Researcher: The target is an antibiotic biosynthesis monooxygenase from Alphaproteobacteria, with this sequence: MSGFVIIVDFRLKEGALAAFRPMIDANATASVRDEPGCRRFDVVEPEEEPGRILIYEIYDDAAAFEYHCRTPHFLNFDAQSAPLLNEKKIIRAALVCEGSS

The starting minibinder is: MTLEEAKKIFKKNAKKLKKEGSLSIIEKEGDYEILLFANKIGDNEYQLVLTFIGEDDSIKAKKEKFIID

In silico complex, binder last:
């Protein structure tokens, strides 16, 4: 069925990548492991764009994303990562077609 | 704070770290904020990142892999 998509664009401060990657990787792992409504949480490094991290997330619906935002692993990630960021942009979208389903 | 001191902290907290897969701790030393973060990267194998954040937004990080049996 359709899903609720979150795309996050992180722009990191100089020198922050080594600290940021373990944090977001752990948040991604915990989200898929511990949240029944989290279908996918991918951490993406664009080629030749140091200090930029993109996140592709799929949830059952908007309420599942709201639940994600209240989890201890998200709250901890959000607090710990904040001083490492220059910018964070979030796109909320509907999943309208998966190429292999 | 040193990498050895940070490892000691995570080994004392090994049960929570193993259960959750990662653990974060925030410390302050003078004018610096220090972020301690450890996460599982294999069976018994963990990565530690020790991050120093200065008042001028300077960021320096040290990392090391270590074993918790």
């Amino acid at each position: 069925m359709s899903g609720f998509v979150i795309i996050v664009d992180f722009r990191l401060k100089e020198g922050a990548l080594a600290a940021f990657r373990p944090m977001i990787d752990a948040n991604a792992t915990a989200s898929v492991r511990d949240e029944p409504g989290c279908r996918r949480f991918d951490v993406v490094e664009p080629e030749e764009e140091p200090g930029r991290i993109l996140i592709y997330e799929i949830y059952d619906d908007a309420a599942a994303f709201e639940y994600h935002c209240r989890t201890p692993h998200f709250l901890n990630f959000d607090a710990q990562s904040a001083p490492l960021l220059n910018e964070k942009k979030i796109i909320r979208a509907a999943l309208v077609c998966e190429g292999s389903s | 704070m040193t990498l050895e001191e940070a490892k000691k902290i995570f080994k004392k907290n090994a049960k929570k770290l193993k259960k959750e897969g990662s653990l974060s701790i925030i410390e302050k030393e003078g004018d610096y904020e220090i972020l301690l973060f450890a996460n599982k990267i294999g069976d018994n194998e963990y990565q530690l990142v020790l991050t120093f954040i200065g008042e001028d937004d300077s960021i320096k990080a040290k990392k090391e892999k270590f074993i918790i049996d």

Modeller: All structures and binding outcomes here are computed predictions, not measurements.

Researcher: The first step puts aspartate in place of the binder's Glu20 and alanine in place of Val49. What happens?

Modeller: Glu20 makes a backbone hydrogen bond with target Arg33, and Val49 rests against target Ala19 and Pro22. The variant is predicted to bind worse. It has no reliable placement on the target, so whether either shorter side chain is responsible stays open.

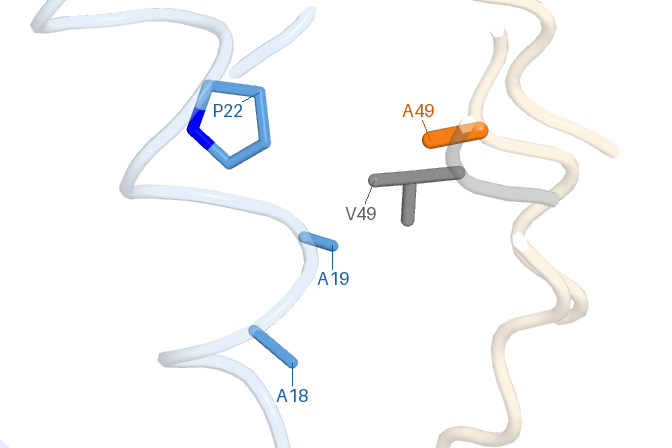
Alanine in place of binder Val49 near target Ala18, Ala19 and Pro22, with the old side chain gray, the new one orange and target residues blue. In every panel, a dashed line is a polar contact in that particular model; the discussion ignores those that don't recur across predictions.

Researcher: What about tryptophan in place of binder Glu33, with valine in place of Phe37?

Modeller: Glu33 only grazes target Pro83, while Phe37 covers Pro22, Met23 and Ala26 on a target helix. The pair is predicted to diminish binding greatly. The docking is uncertain; valine may be too short for that nonpolar patch, though tryptophan could also interfere.

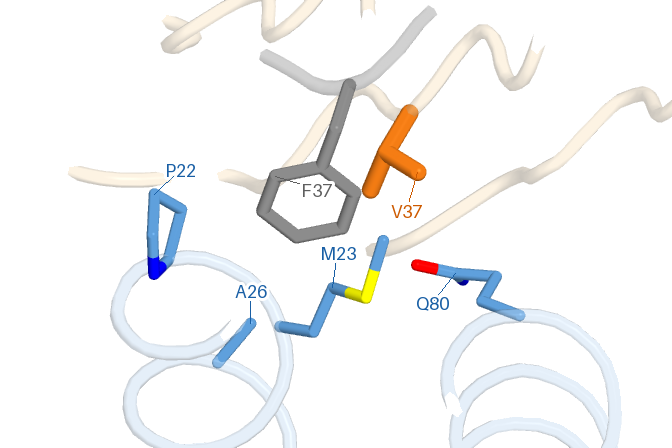
Valine in place of binder Phe37, beside target Pro22, Met23, Ala26 and Gln80.

Researcher: And asparagine in place of binder Ser24, with leucine in place of Ile59?

Modeller: Ser24 lies against target Gln80. Ile59, on the binder's fourth strand, touches target Leu84 and the loop residues Lys13, Gly15 and Ala16. This design is predicted to bind much worse, and no dependable complex emerges. Leucine matches isoleucine's size but branches differently, which might matter, as might the larger asparagine.

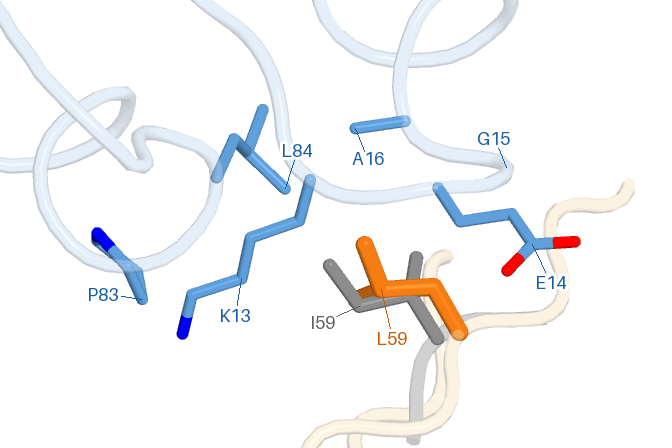
Leucine in place of binder Ile59, near target Lys13, Gly15, Ala16 and Leu84.

Researcher: Suppose the binder takes arginine in place of Ile25, threonine in place of Leu35 and arginine in place of Ile59.

Modeller: Ile25 brushes target Gln80, Leu35 meets target Leu84, and Ile59 sits by the Lys13 loop. Binding is predicted to be far worse. With no trustworthy pose, I can only suggest that polar and charged groups suit these largely nonpolar contacts poorly.

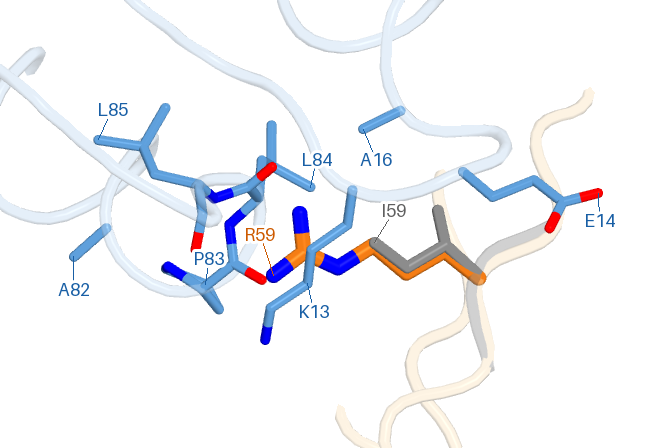
Arginine in place of binder Ile59, overlaid on the earlier pose near target Lys13, Ala16 and Leu84.

Researcher: How does the binder fare with isoleucine in place of Leu35 and leucine in place of Ala61?

Modeller: Leu35 leans on target Leu84, and Ala61 just reaches target Ala18. It is predicted to bind about as well as before. Ile35 now meets target Met23 and Leu61 covers Ala18 and Ala19. Binder Ser24 and Phe37 gain contacts with target Gln80, but Ile59 loses Leu84. These shifts may cancel, and the start remains the working design.

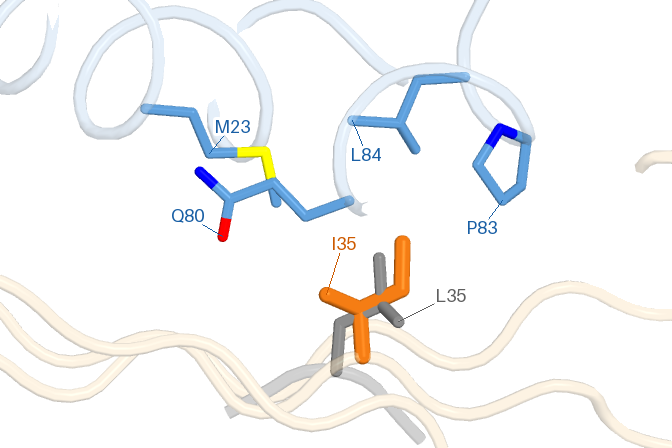
Isoleucine in place of binder Leu35, among target Met23, Gln80, Pro83 and Leu84.

Researcher: Next is alanine in place of binder Phe37, with phenylalanine in place of Ile59.

Modeller: Phe37 covers the target's Met23 patch, and Ile59 spans its Lys13 loop and Leu84. The combination is predicted to diminish binding sharply. Its position is unresolved, but it could leave a gap at one site and crowd the other.

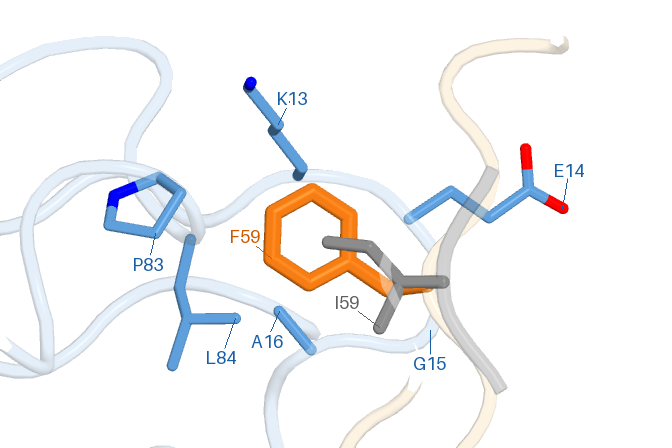
Phenylalanine in place of binder Ile59, overlaid on the earlier pose near target Lys13, Gly15, Ala16 and Leu84.

Researcher: What of phenylalanine in place of binder Leu35, alanine in place of Phe37 and lysine in place of Ile59?

Modeller: Together, the original residues cover target Leu84, the Met23 patch and the Lys13 loop. The result is predicted to bind far worse, without a credible docking arrangement. A ring at 35 may not replace the one at 37, and lysine could repel target Lys13.

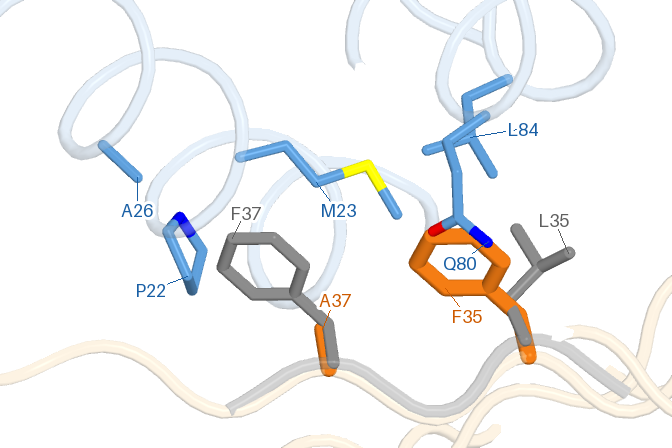
Phenylalanine in place of binder Leu35 and alanine in place of Phe37, overlaid on the earlier pose near target Met23, Gln80 and Leu84.

Researcher: And serine in place of binder Leu35, leucine in place of Ile59 and isoleucine in place of Ala61?

Modeller: Leu35 and Ile59 share target Leu84, while Ala61 skims target Ala18. These substitutions are predicted to diminish binding substantially. The pose is again uncertain. Serine would offer little nonpolar surface, but its effect cannot be separated from the others.

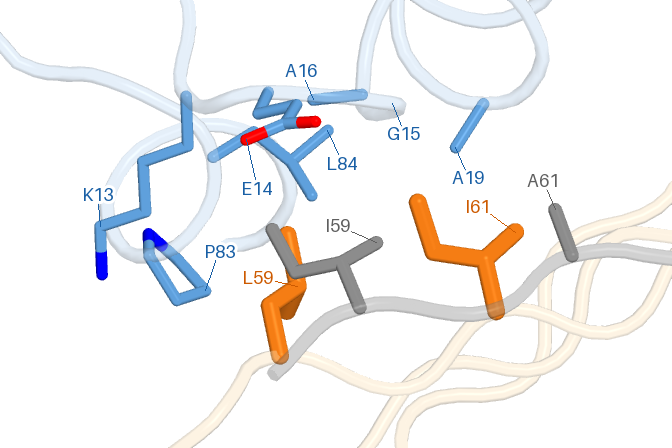
Leucine in place of binder Ile59 and isoleucine in place of Ala61, near target Lys13, Ala16, Ala19 and Leu84.

Researcher: Take tryptophan in place of binder Glu33 again, now with leucine in place of Phe37.

Modeller: Glu33 is at the fringe by target Pro83, and Phe37 lies over the Met23 patch. This version is predicted to bind much worse, with no settled placement. Both this and the valine version contain tryptophan, so neither isolates position 37.

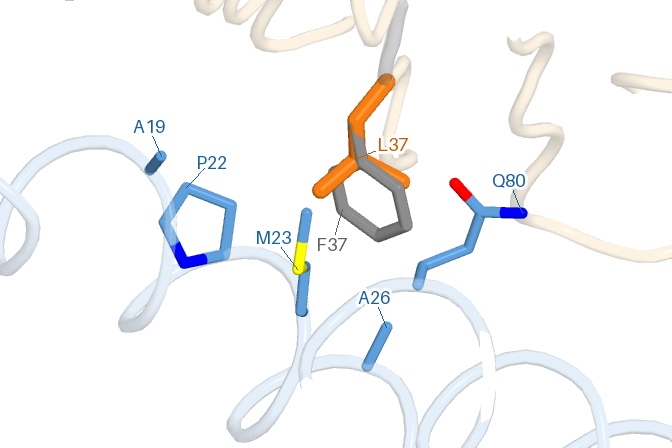
Leucine in place of binder Phe37, beside target Pro22, Met23, Ala26 and Gln80.

Researcher: What does lysine in place of binder Ile26 do?

Modeller: Ile26, on the first strand, rests against target Gln80. The substitution is predicted to boost binding, and it enters the working design. Lys26 only brushes target Ala79 and Gln80, so the contacts don't explain the gain. A charged side chain may be more comfortable at a partly exposed edge.

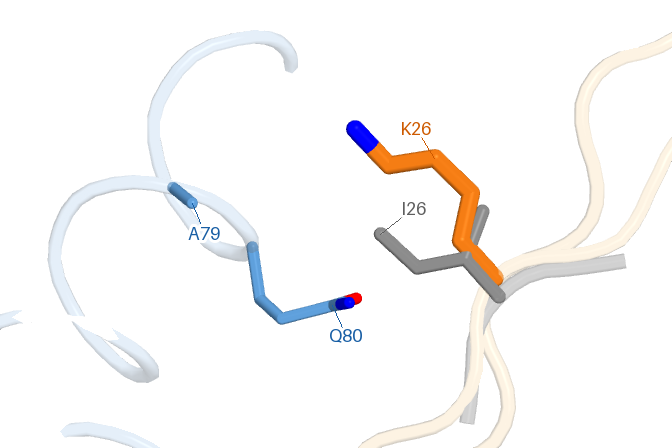
Lysine in place of binder Ile26, near target Ala79 and Gln80.

Researcher: On that background, how about phenylalanine in place of binder Leu35 alone?

Modeller: Leu35, on the second strand, contacts target Leu84. With the ring there, the design is predicted to bind far worse. Phe35 lies against target Gln80 and Pro83 instead. Since isoleucine was tolerated alongside Leu61, the site probably accommodates a medium aliphatic side chain more readily than a broad, rigid one.

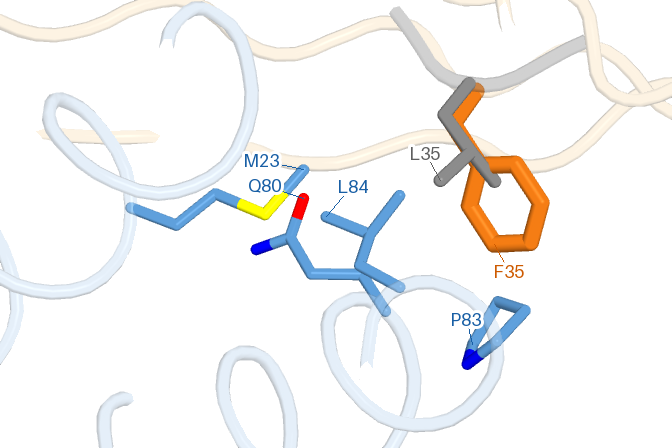
Phenylalanine in place of binder Leu35, among target Met23, Gln80, Pro83 and Leu84.

Researcher: And glutamate in place of binder Val49?

Modeller: Val49, on the third strand, touches target Ala19 and Pro22. Glutamate is predicted to diminish binding greatly. It keeps Ala19 but loses Pro22, and binder Ile59 loses target Leu84. New backbone hydrogen bonds to target Ala79 and Gln80 do not compensate. The likely cost is shielding a charge from water against a nonpolar surface.

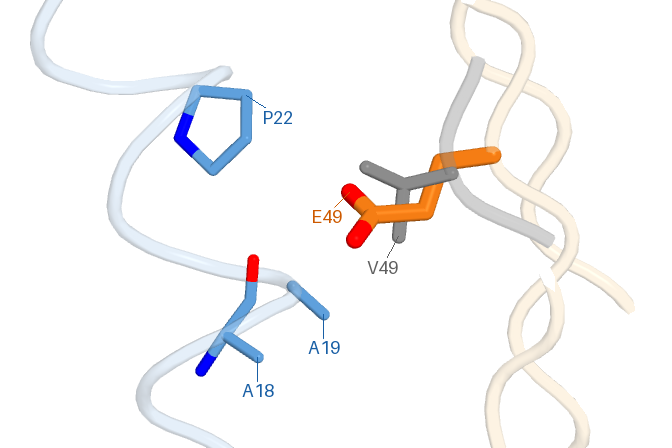
Glutamate in place of binder Val49, facing target Ala18, Ala19 and Pro22.

Researcher: What follows from arginine in place of binder Gln47?

Modeller: Gln47 makes a glancing contact with target Pro22. The arginine variant is predicted to bind worse. Arg47 finds no lasting partner, although binder Leu35 picks up target Pro83. Proline offers nothing to pair with a charge, which may be part of the reason.

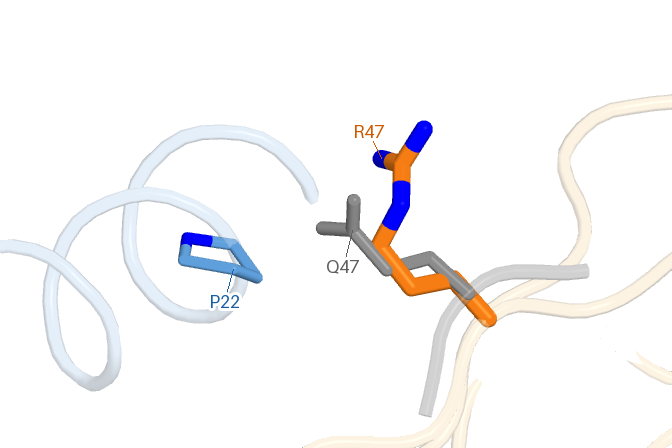
Arginine in place of binder Gln47, near target Pro22.

Researcher: Consider methionine in place of binder Phe37, with aspartate in place of Lys40.

Modeller: Phe37 covers target Pro22, Met23 and Ala26, while Lys40 has no consistent contact. The pair is predicted to bind far better, and both join the working design. Met37 keeps target Met23 and reaches Asn76, Phe77 and Gln80. Asp40 forms a salt bridge and a backbone hydrogen bond with target Arg33. Binder Glu20 trades Arg33 for Pro72, and Ser22 gains target His73 and a backbone hydrogen bond with Asn76. Flexible, unbranched methionine plausibly fits between the helices, while aspartate complements the arginine. Neither can take sole credit.

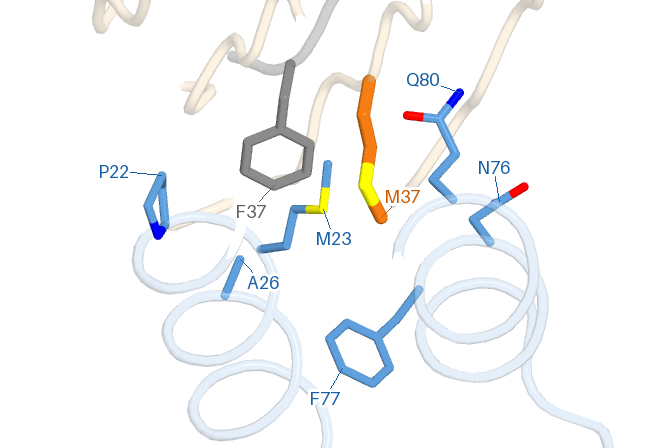
Methionine in place of binder Phe37, among target Met23, Asn76, Phe77 and Gln80.

Researcher: Then methionine in place of binder Glu20, threonine in place of Ile25 and tryptophan in place of Ile59?

Modeller: Glu20 now touches target Pro72, Ile25 has a backbone hydrogen bond with target Gln80, and Ile59 still adjoins the Lys13 loop. The variant is predicted to bind much worse. No reliable pose shows why, though tryptophan may be too bulky beside the loop.

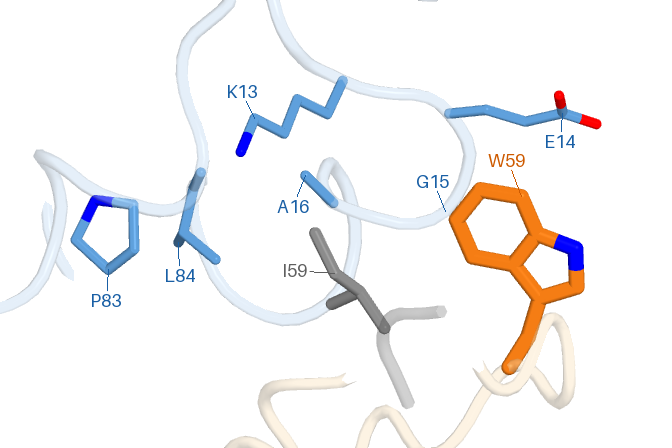
Tryptophan in place of binder Ile59, overlaid on the earlier pose near target Lys13, Gly15, Ala16 and Leu84.

Researcher: What about isoleucine in place of binder Val49?

Modeller: Val49 now meets target Ala19, Pro22 and Met23. Predicted binding is essentially unchanged, so the working design keeps valine. Ile49 holds Pro22 and Met23 but gives up Ala19, and binder Ala61 loses target Ala18. Either branched nonpolar residue seems to suit this surface.

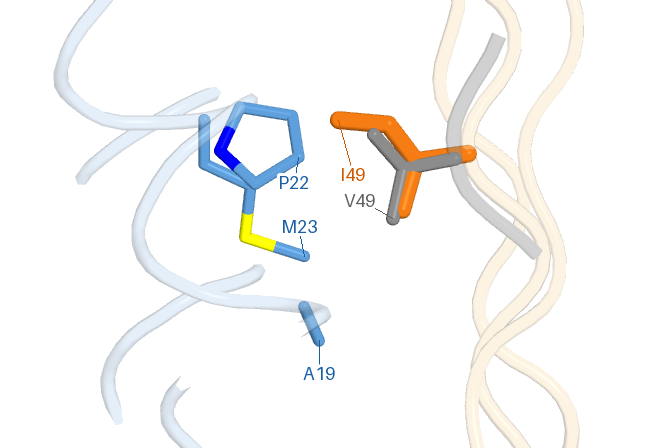
Isoleucine in place of binder Val49, facing target Ala19, Pro22 and Met23.

Researcher: And glutamate in place of binder Gln47?

Modeller: Gln47 now sits firmly against target Pro22. The substitution is predicted to diminish binding markedly. Glu47 scarcely reaches the proline, binder Val49 loses target Ala19 and Met23, and Ala61 loses Ala18. Glutamate has nearly glutamine's shape, so together with the arginine result this suggests that charge of either sign is unwelcome.

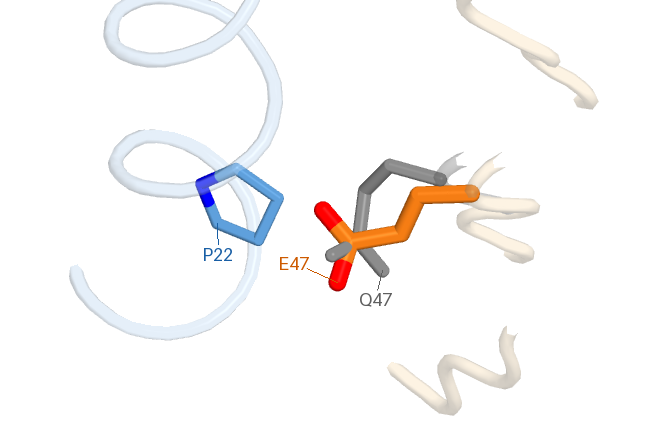
Glutamate in place of binder Gln47, near target Pro22.

Researcher: How about lysine in place of binder Glu20, alanine in place of Leu36 and alanine in place of Ile59?

Modeller: Glu20 contacts target Pro72, Leu36 has a backbone hydrogen bond with target Gln80, and Ile59 bridges the Lys13 loop and Leu84. This design is predicted to bind far worse, and its docking is uncertain. The alanines might weaken packing within the binder or against the target.

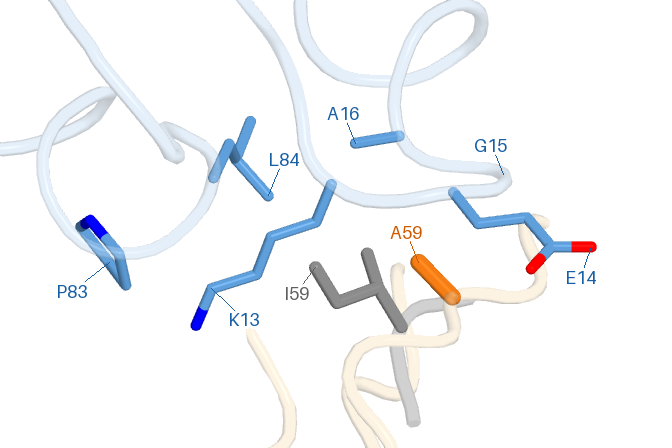
Alanine in place of binder Ile59, near target Lys13, Gly15, Ala16 and Leu84.

Researcher: What happens with serine in place of binder Gly42, isoleucine in place of Val49 and aspartate in place of Glu55?

Modeller: Gly42 grazes target Arg33, Val49 touches target Ala19, Pro22 and Met23, and Glu55, in a loop, has no regular partner. Together they are predicted to boost binding and are carried forward. Ile49 contacts Pro22 and Met23, while neither Ser42 nor Asp55 holds on to the target. Binder Ser24 gains a backbone hydrogen bond with target Asn76, Asp40 loses its own with Arg33, and Gln47 loses Pro22. Isoleucine alone made little difference, so the other substitutions or their combination may act indirectly.

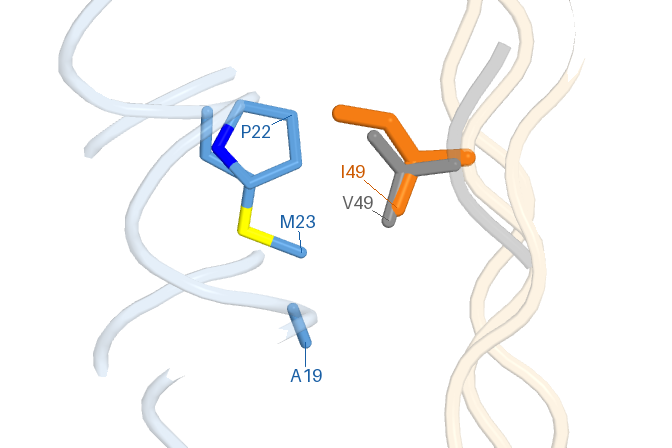
Isoleucine in place of binder Val49, beside target Ala19, Pro22 and Met23.

Researcher: Which design is best overall?

Modeller: This last one, which carries Lys26, Met37, Asp40, Ser42, Ile49 and Asp55. It is predicted to bind far better than the start, with a confidently modelled interface. Its sequence is: MTLEEAKKIFKKNAKKLKKEGSLSIKEKEGDYEILLMANDISDNEYQLILTFIGDDDSIKAKKEKFIID

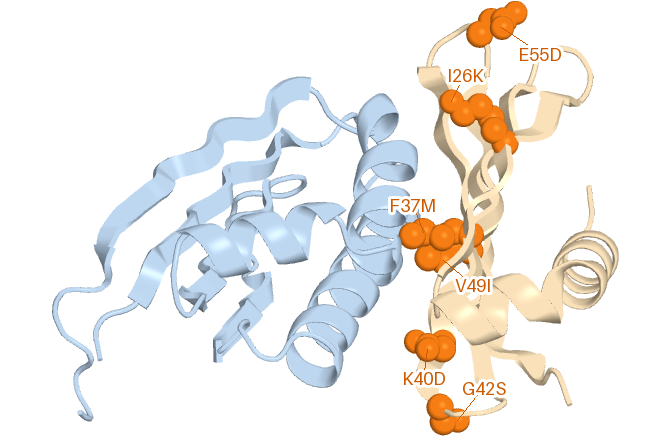
The final complex, with the target pale blue, the binder pale orange and side chains that differ from the start as orange spheres.

Researcher: So what does this target want from a binder?

Modeller: The predictions favor a sheet that lays nonpolar side chains against the target's helices. That means methionine at binder position 37, reaching target Met23 and Phe77, valine or isoleucine at 49 by Pro22, and a medium aliphatic residue at 35. They also favor keeping Ile59 against the target's Lys13 loop and Leu84, although it was only ever replaced in combination.

Around that core, the favored design has binder Asp40 paired with target Arg33, Ser22 and Ser24 hydrogen bonding with target Asn76, and backbone hydrogen bonds from positions 25 and 36 to target Gln80. Lysine is preferred over isoleucine at binder position 26. The clearest things to avoid in the binder are phenylalanine at 35, a negative charge at 49 and either charge in place of neutral Gln47.